The binder covered a mostly helical patch of its target, a DUF721 domain-containing protein from candidate-phyla bacteria, where aromatic and aliphatic side chains lay among acidic ones. Every structure and binding verdict here came from computation, not experiment.

Target: MNEPVHISLILKKVMEQVEKKLVENSITEDINWEKIVGEDLAKGSKVVGKKGKKLIVKVADTCYMFELNRMKNIIIDKVNLKSKIQISDIKIIVSLEEF

Starting nanobody: EVQLVESGGGLVQAGESLRLSCAASGSVSSLGSAGWYRQPPGKQREGVAAINSDDQTLYAESVKGRFAISKANAKNTVYLQMNSLRPEDTAVYYCKVYYSSRFYWGQGTQVTVSS

Backbone model:
């Protein structure tokens, strides 16, 4: 005899993961990252989401992190001007595996 | 156009030191961030050390306290001082430099540390 609570908990978890992916995809589709940071920096960096007013960016290594940090205020201004989302900061995570 | 020339590699005994140099040539006015990377035999390339335009540095945990990255802006040259070398430091070492909105890579220099 199946308990209804067990099935609904599984469905709730699945819907939460789908909603998270849809939000992440919407943010990345709204931002033309290469136009903001340039072709070379975009080869080793990408927007993966937003948390509050922080844009979440993954980078391939520390050199990308250093350059994006140097440009942080310029990037924030361009995102706020050229997209529907508004941010006040950028969080950078080094993750070679995704490049 | 920028060319990077690495030098200073070679064969050394464990416990010895080497200093790698990465000189940028051409019409270079100032370098952005720079880093040293290494590819051990049969492994993926990994970051070793990096330095930014404000001279802030970051190191891989495996080399902290033994390696030091530096740069000489007047010579457009990046250095890696490698002390207390171990056999596991054996790798091809590459420099990477940011200049004029582009990253450039050196050709690599072999470092071999025998026990």
């Amino acid at each position: 005899m199946n308990e209804p609570v067990h099935i609904s908990l599984i469905l709730k978890k699945v819907m939460e993961q789908v909603e998270k992916k849809l939000v992440e995809n919407s943010i990345t589709e709204d931002i033309n990252w290469e136009k903001i940071v340039g072709e070379d920096l975009a080869k080793g960096s990408k927007v993966v989401g937003k948390k509050g007013k922080k844009l979440i960016v993954k980078v391939a290594d520390t050199c990308y992190m250093f350059e994006l940090n140097r440009m942080k205020n310029i990037i924030i201004d361009k995102v706020n001007l050229k997209s529907k989302i508004q941010i006040s900061d950028i969080k950078i995570i080094v993750s070679l595996e995704e490049f | 156009e920028v060319q990077l020339v690495e030098s200073g590699g070679g064969l050394v005994q464990a416990g010895e030191s080497l200093r790698l140099s990465c000189a940028a040539s051409g019409s270079v006015s100032s370098l952005g961030s720079a880093g040293w990377y290494r590819q051990p035999p049969g492994k993926q390339r990994e970051g070793v050390a990096a330095i930014n335009s404000d001279d802030q540095t970051l190191y891989a945990e495996s080399v902290k306290g033994r390696f030091a990255i530096s740069k000489a802006n007047a010579k457009n040259t990046v250095y890696l001082q490698m002390n207390s070398l171990r056999p596991e430091d054996t790798a091809v070492y590459y420099c990477k430099v940011y200049y004029s909105s582009r990253f450039y890579w050196g050709q690599g220099t072999q470092v071999t540390v025998s026990s």

Residues are numbered sequentially along each chain, without an antibody scheme. Initially, the binder's CDR1 met target F66 and E67, CDR2 covered T62 and F66, and CDR3 reached D40, L41, C63, Y64 and E67. Binder Y37 and K96 held target D61 by a hydrogen bond and a salt bridge, respectively. Mutations are all in the binder, each made on the incumbent, the best design so far.

The first mutant, L58Q/Y98D/R102Y/F103Y, scored far below the start and had no reliable pose. Binder Y98 had rested on target L41 and E67, so an aspartate there may have removed hydrophobic cover while facing a like charge. The other mutations could also have contributed.

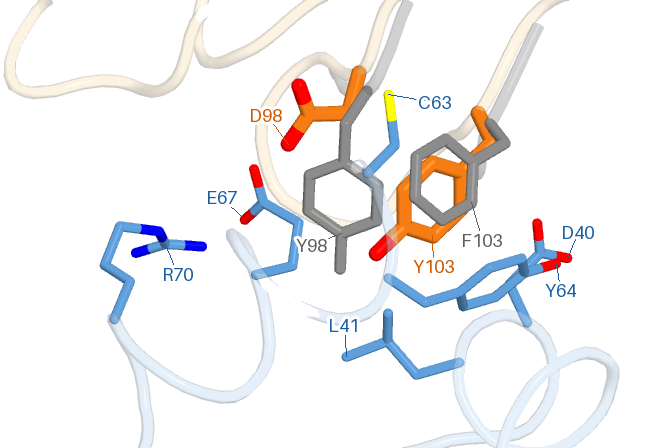
F103Y and Y98D, superimposed on the earlier pose near target D40, L41, Y64 and E67, with old side chains gray, new ones orange and target residues blue. Only one of the repeated predictions is pictured each time, with dashes for its possible hydrogen bonds; the text follows the consensus of the predictions, so the two can differ.

G32A ranked far worse, and the model could not place it confidently. This CDR1 glycine had only grazed target E67, so its contacts explained little. Perhaps the loop needed a backbone shape that glycine allows.

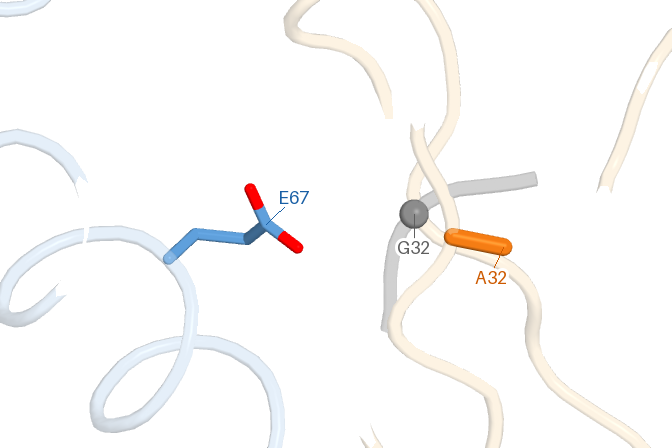
G32A, superimposed on the earlier pose beside target E67.

F103E was computed to be highly unfavorable and also left the pose uncertain. In CDR3, F103 had packed against target L41, C63 and Y64 while its backbone hydrogen-bonded to D40. This scaffold apparently could not spare that packing.

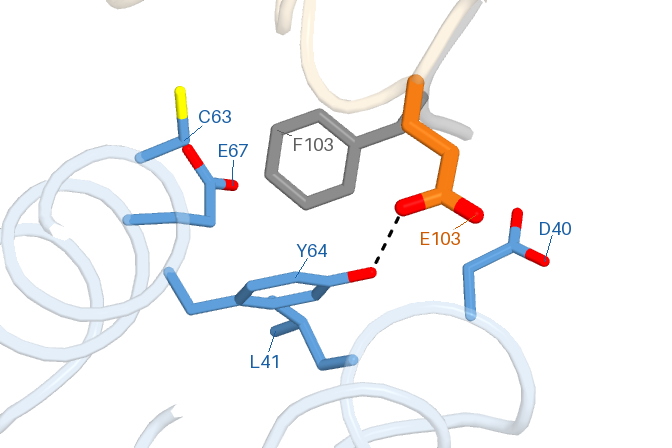
F103E with target D40, L41, C63 and Y64.

L58D scored above the start and became the incumbent. The CDR2 leucine had lain against target T62 and F66. Aspartate let go of F66 but stayed on T62 and hydrogen-bonded to it, plausibly a better match for a threonine's hydroxyl. Binder K96 also gained packing on target C63.

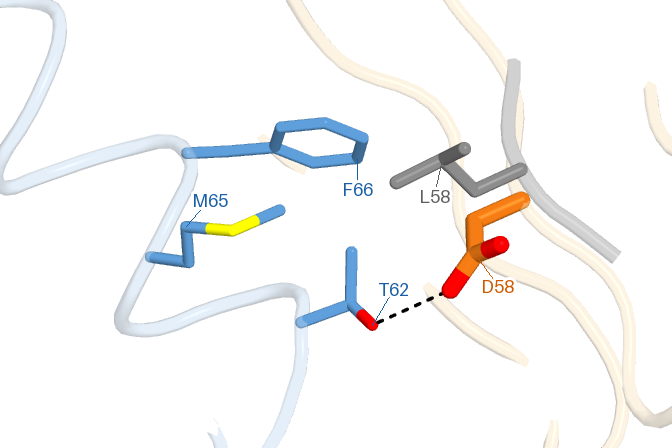
L58D with target T62, M65 and F66.

N52S/Y98F ranked better and was carried forward. Serine still touched target F66, and phenylalanine kept the tyrosine's contacts with L41 and E67, suggesting that the hydroxyl was dispensable. Binder Q56 now packed on F66 too, perhaps given room by the smaller serine. Neither mutation was tested alone.

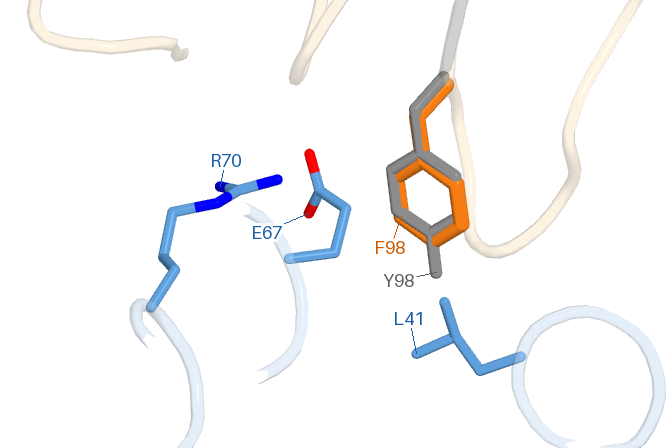
Y98F with target L41, E67 and R70.

S52R/S53Y was predicted to bind much more weakly. Arginine remained on target F66, and tyrosine turned a glancing contact with R70 into packing. However, binder Q56 left F66, and S33 lost its packing and hydrogen bond to target C63. The added bulk in CDR2 may have displaced these neighbors.

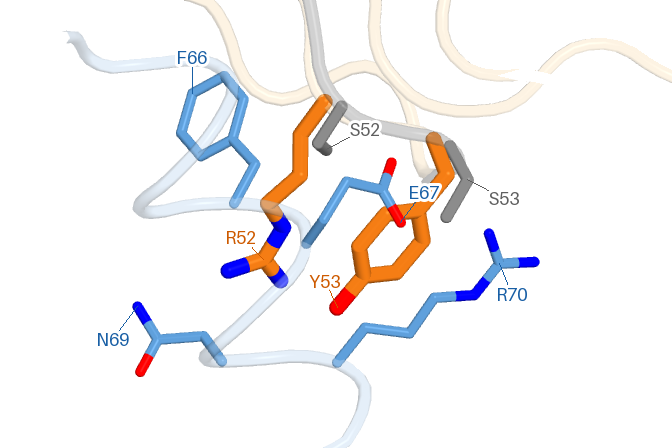
S52R and S53Y with target F66, E67 and R70.

S33Q/S52P/R102E/F103L fell far below the incumbent in score, with no dependable pose. Binder S33 had fitted against target C63, F66 and E67, where glutamine may have been too long. Proline could have strained CDR2, and R102E put an acid where arginine had met target D40.

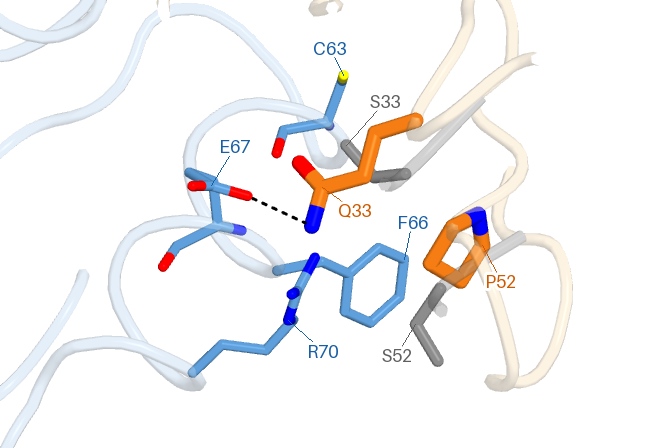
S33Q and S52P with target C63, F66 and E67.

S100G/F103E ranked about level, so the incumbent stayed. Position 100 had no stable target contact before or after. This time E103 was accommodated, keeping the backbone hydrogen bond to target D40 and exchanging the ring's packing for a hydrogen bond to Y64. Binder A50 and F98 gained contact with target C63 while S33 lost it, and the K96 salt bridge to D61 disappeared. The glutamate's effect evidently depended on the surrounding sequence.

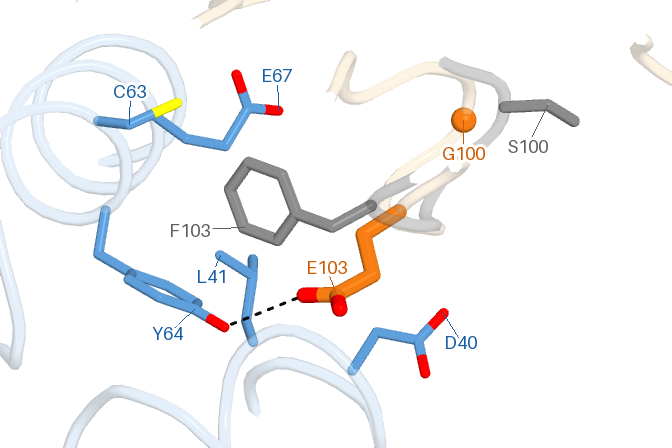
S100G and F103E with target D40, L41, C63 and Y64.

I51F/F98K was computed to be very unfavorable, and no convincing complex emerged. Binder I51 had hardly reached target F66, whereas F98 had covered L41 and E67. Lysine might pair with E67 but would be a poor cover for a leucine, though I51F could equally have disturbed the fold.

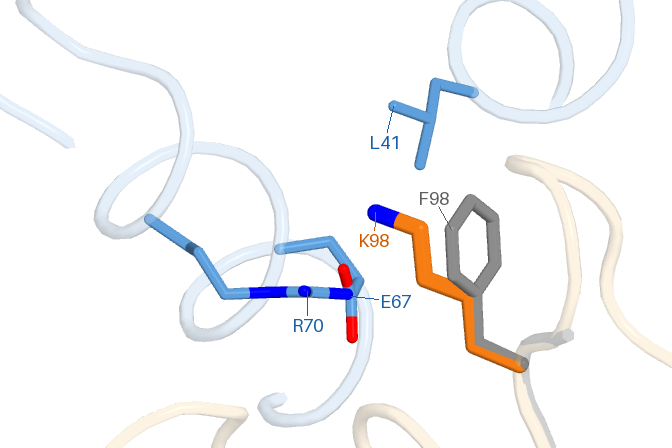
F98K, superimposed on the earlier pose near target L41, E67 and R70.

G35S/A50L/Q56N/S101R scored far lower and docked differently. Binder A50 had sat on target T62 and F66, but leucine instead met I74, D77, K78 and L81, while S35 hydrogen-bonded to D77. Neither N56 nor R101 held a lasting contact. Larger residues at 35 and 50 may not have fitted the original site.

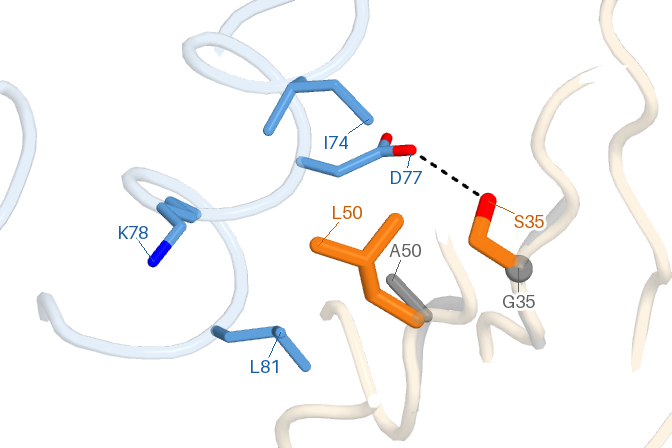
A50L and G35S in superimposed binders near target I74, D77, K78 and L81.

A34S left the ranking essentially unchanged and was not adopted. Either side chain merely brushed target C63, giving the added hydroxyl no evident job.

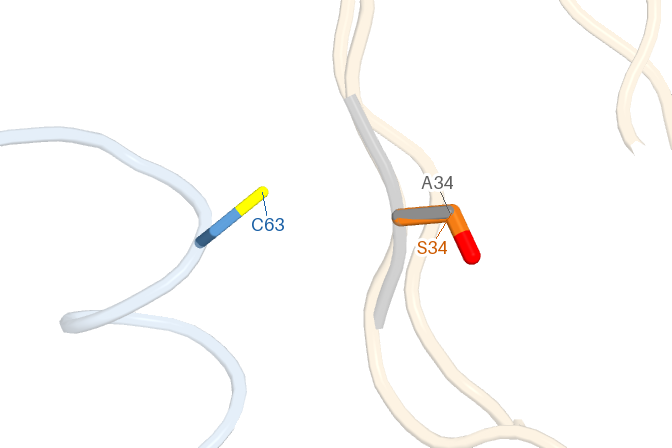
A34S beside target C63.

S29T/S33A/A34S/F103E was predicted to bind more tightly and took over as incumbent. Position 29 stayed off the interface, and 34 remained marginal. Alanine at 33 gave up serine's side-chain hydrogen bonds but retained packing on target C63, F66 and E67, plus the backbone bond to E67. E103 hydrogen-bonded to target Y64 and, through its backbone, to D40, despite the nearby like charge. Binder A50 gained C63, and F98 spread onto C63 and Y64, possibly replacing the lost ring. K96 lost its salt bridge to D61, and R102 its packing on D40.

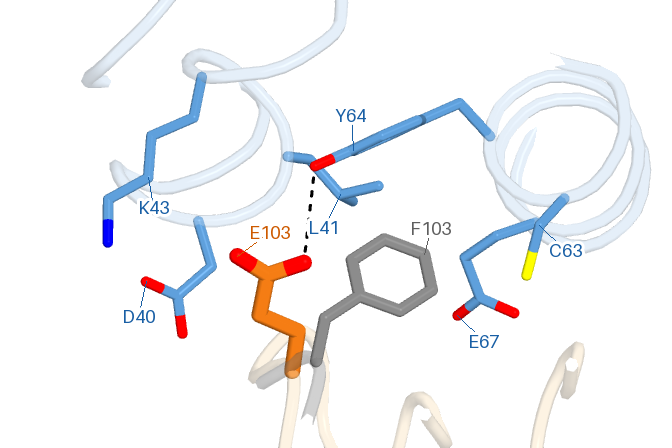
F103E with target D40, L41, K43 and Y64.

The reversion A33S ranked worse. Serine added hydrogen bonds to target E67 but lost packing on C63, and binder E103 no longer sat close to the charge of D40. This isolated alanine as the preferred residue in this background, suggesting that a snug methyl group was worth more than extra polar bonds.

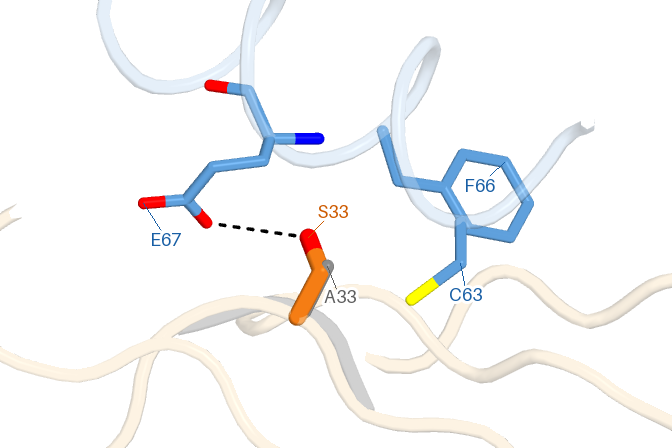
A33S with target C63, F66 and E67.

G32D/S34P/I51L/K96R scored far below the incumbent and yielded no trustworthy pose. Binder K96 had packed on target C63, while the others made only slight contacts. Replacing G32 again accompanied a collapse, although proline in CDR1 or the larger arginine might also have been responsible.

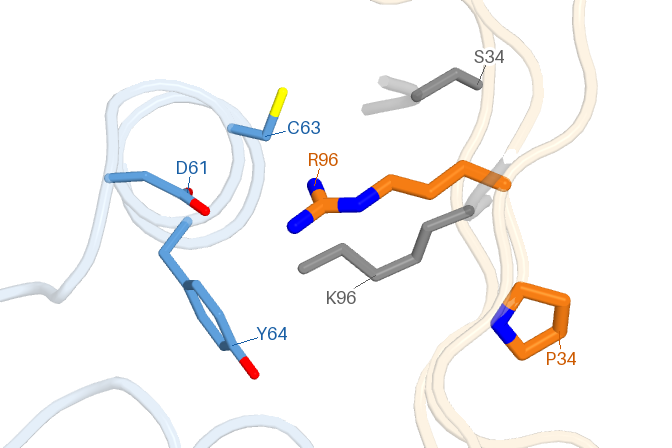
K96R and S34P with target D61, C63 and Y64.

S34Y/S52D/S53Q/T57A was computed to be unfavorable. Binder D52 still packed on target F66, Q53 gained packing on R70, and positions 34 and 57 stayed peripheral. These contacts did not explain the decline, but reaching R70 again brought no net benefit.

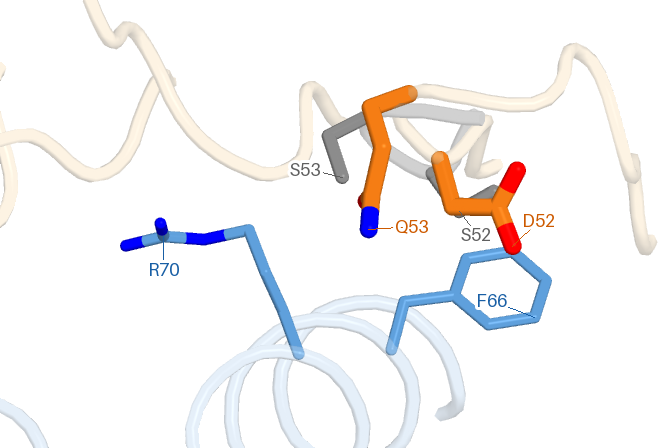
S52D and S53Q with target F66 and R70.

S34Y/G35A/S52P/S101L ranked far worse, without a well-defined pose. Binder positions 34 and 35 had skimmed target C63, S52 had packed on F66, and S101 had lightly touched V37, D40 and M71. Crowding near C63 or proline's rigidity could have been the cause.

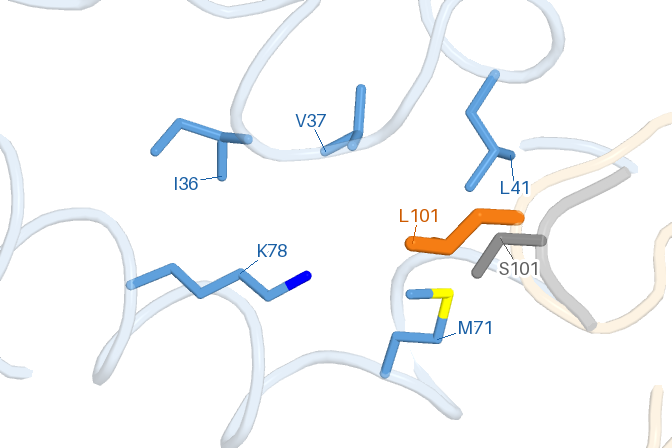
S101L, superimposed on the earlier pose near target V37, L41 and M71.

The best design overall carried S29T/S33A/A34S/N52S/L58D/Y98F/F103E. It ranked far better than the start and had a confidently modelled interface.

Final nanobody: EVQLVESGGGLVQAGESLRLSCAASGSVTSLGASGWYRQPPGKQREGVAAISSDDQTDYAESVKGRFAISKANAKNTVYLQMNSLRPEDTAVYYCKVFYSSREYWGQGTQVTVSS

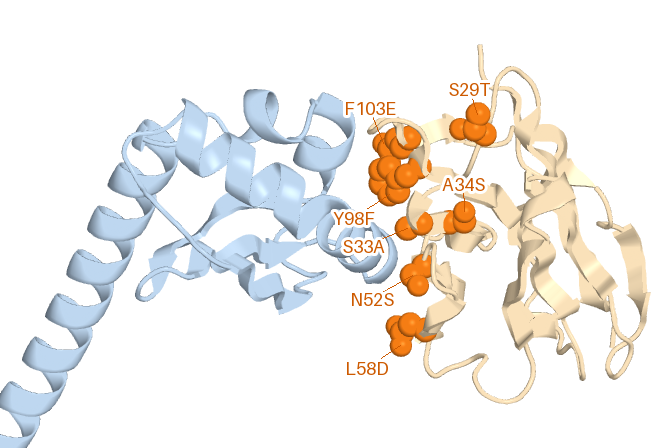
The final complex, with the target pale blue, the binder pale orange and side chains that differ from the start as orange spheres.

For this target, the predictions favored small binder residues against C63 and F66: alanine at 33, with its backbone bonded to E67, alanine at 50 and serine at 52, alongside Q56. They favored an aromatic ring at 98 over target L41, C63, Y64 and E67, with binder K96 also packing on C63. Around that center, polar groups had specific partners: binder Y37 with target D61, D58 with T62, and R102 in a salt bridge with D40. Position 103 supplied a backbone bond to D40, and glutamate there could bond to Y64, but only in a suitable background.

The clearest things to avoid were replacing G32 and introducing F103E alone into the starting sequence. On weaker evidence from combined mutations, the predictions also disfavored charge at 98, proline in CDR1 or CDR2, and added bulk at 33, 35 and 50 through 53.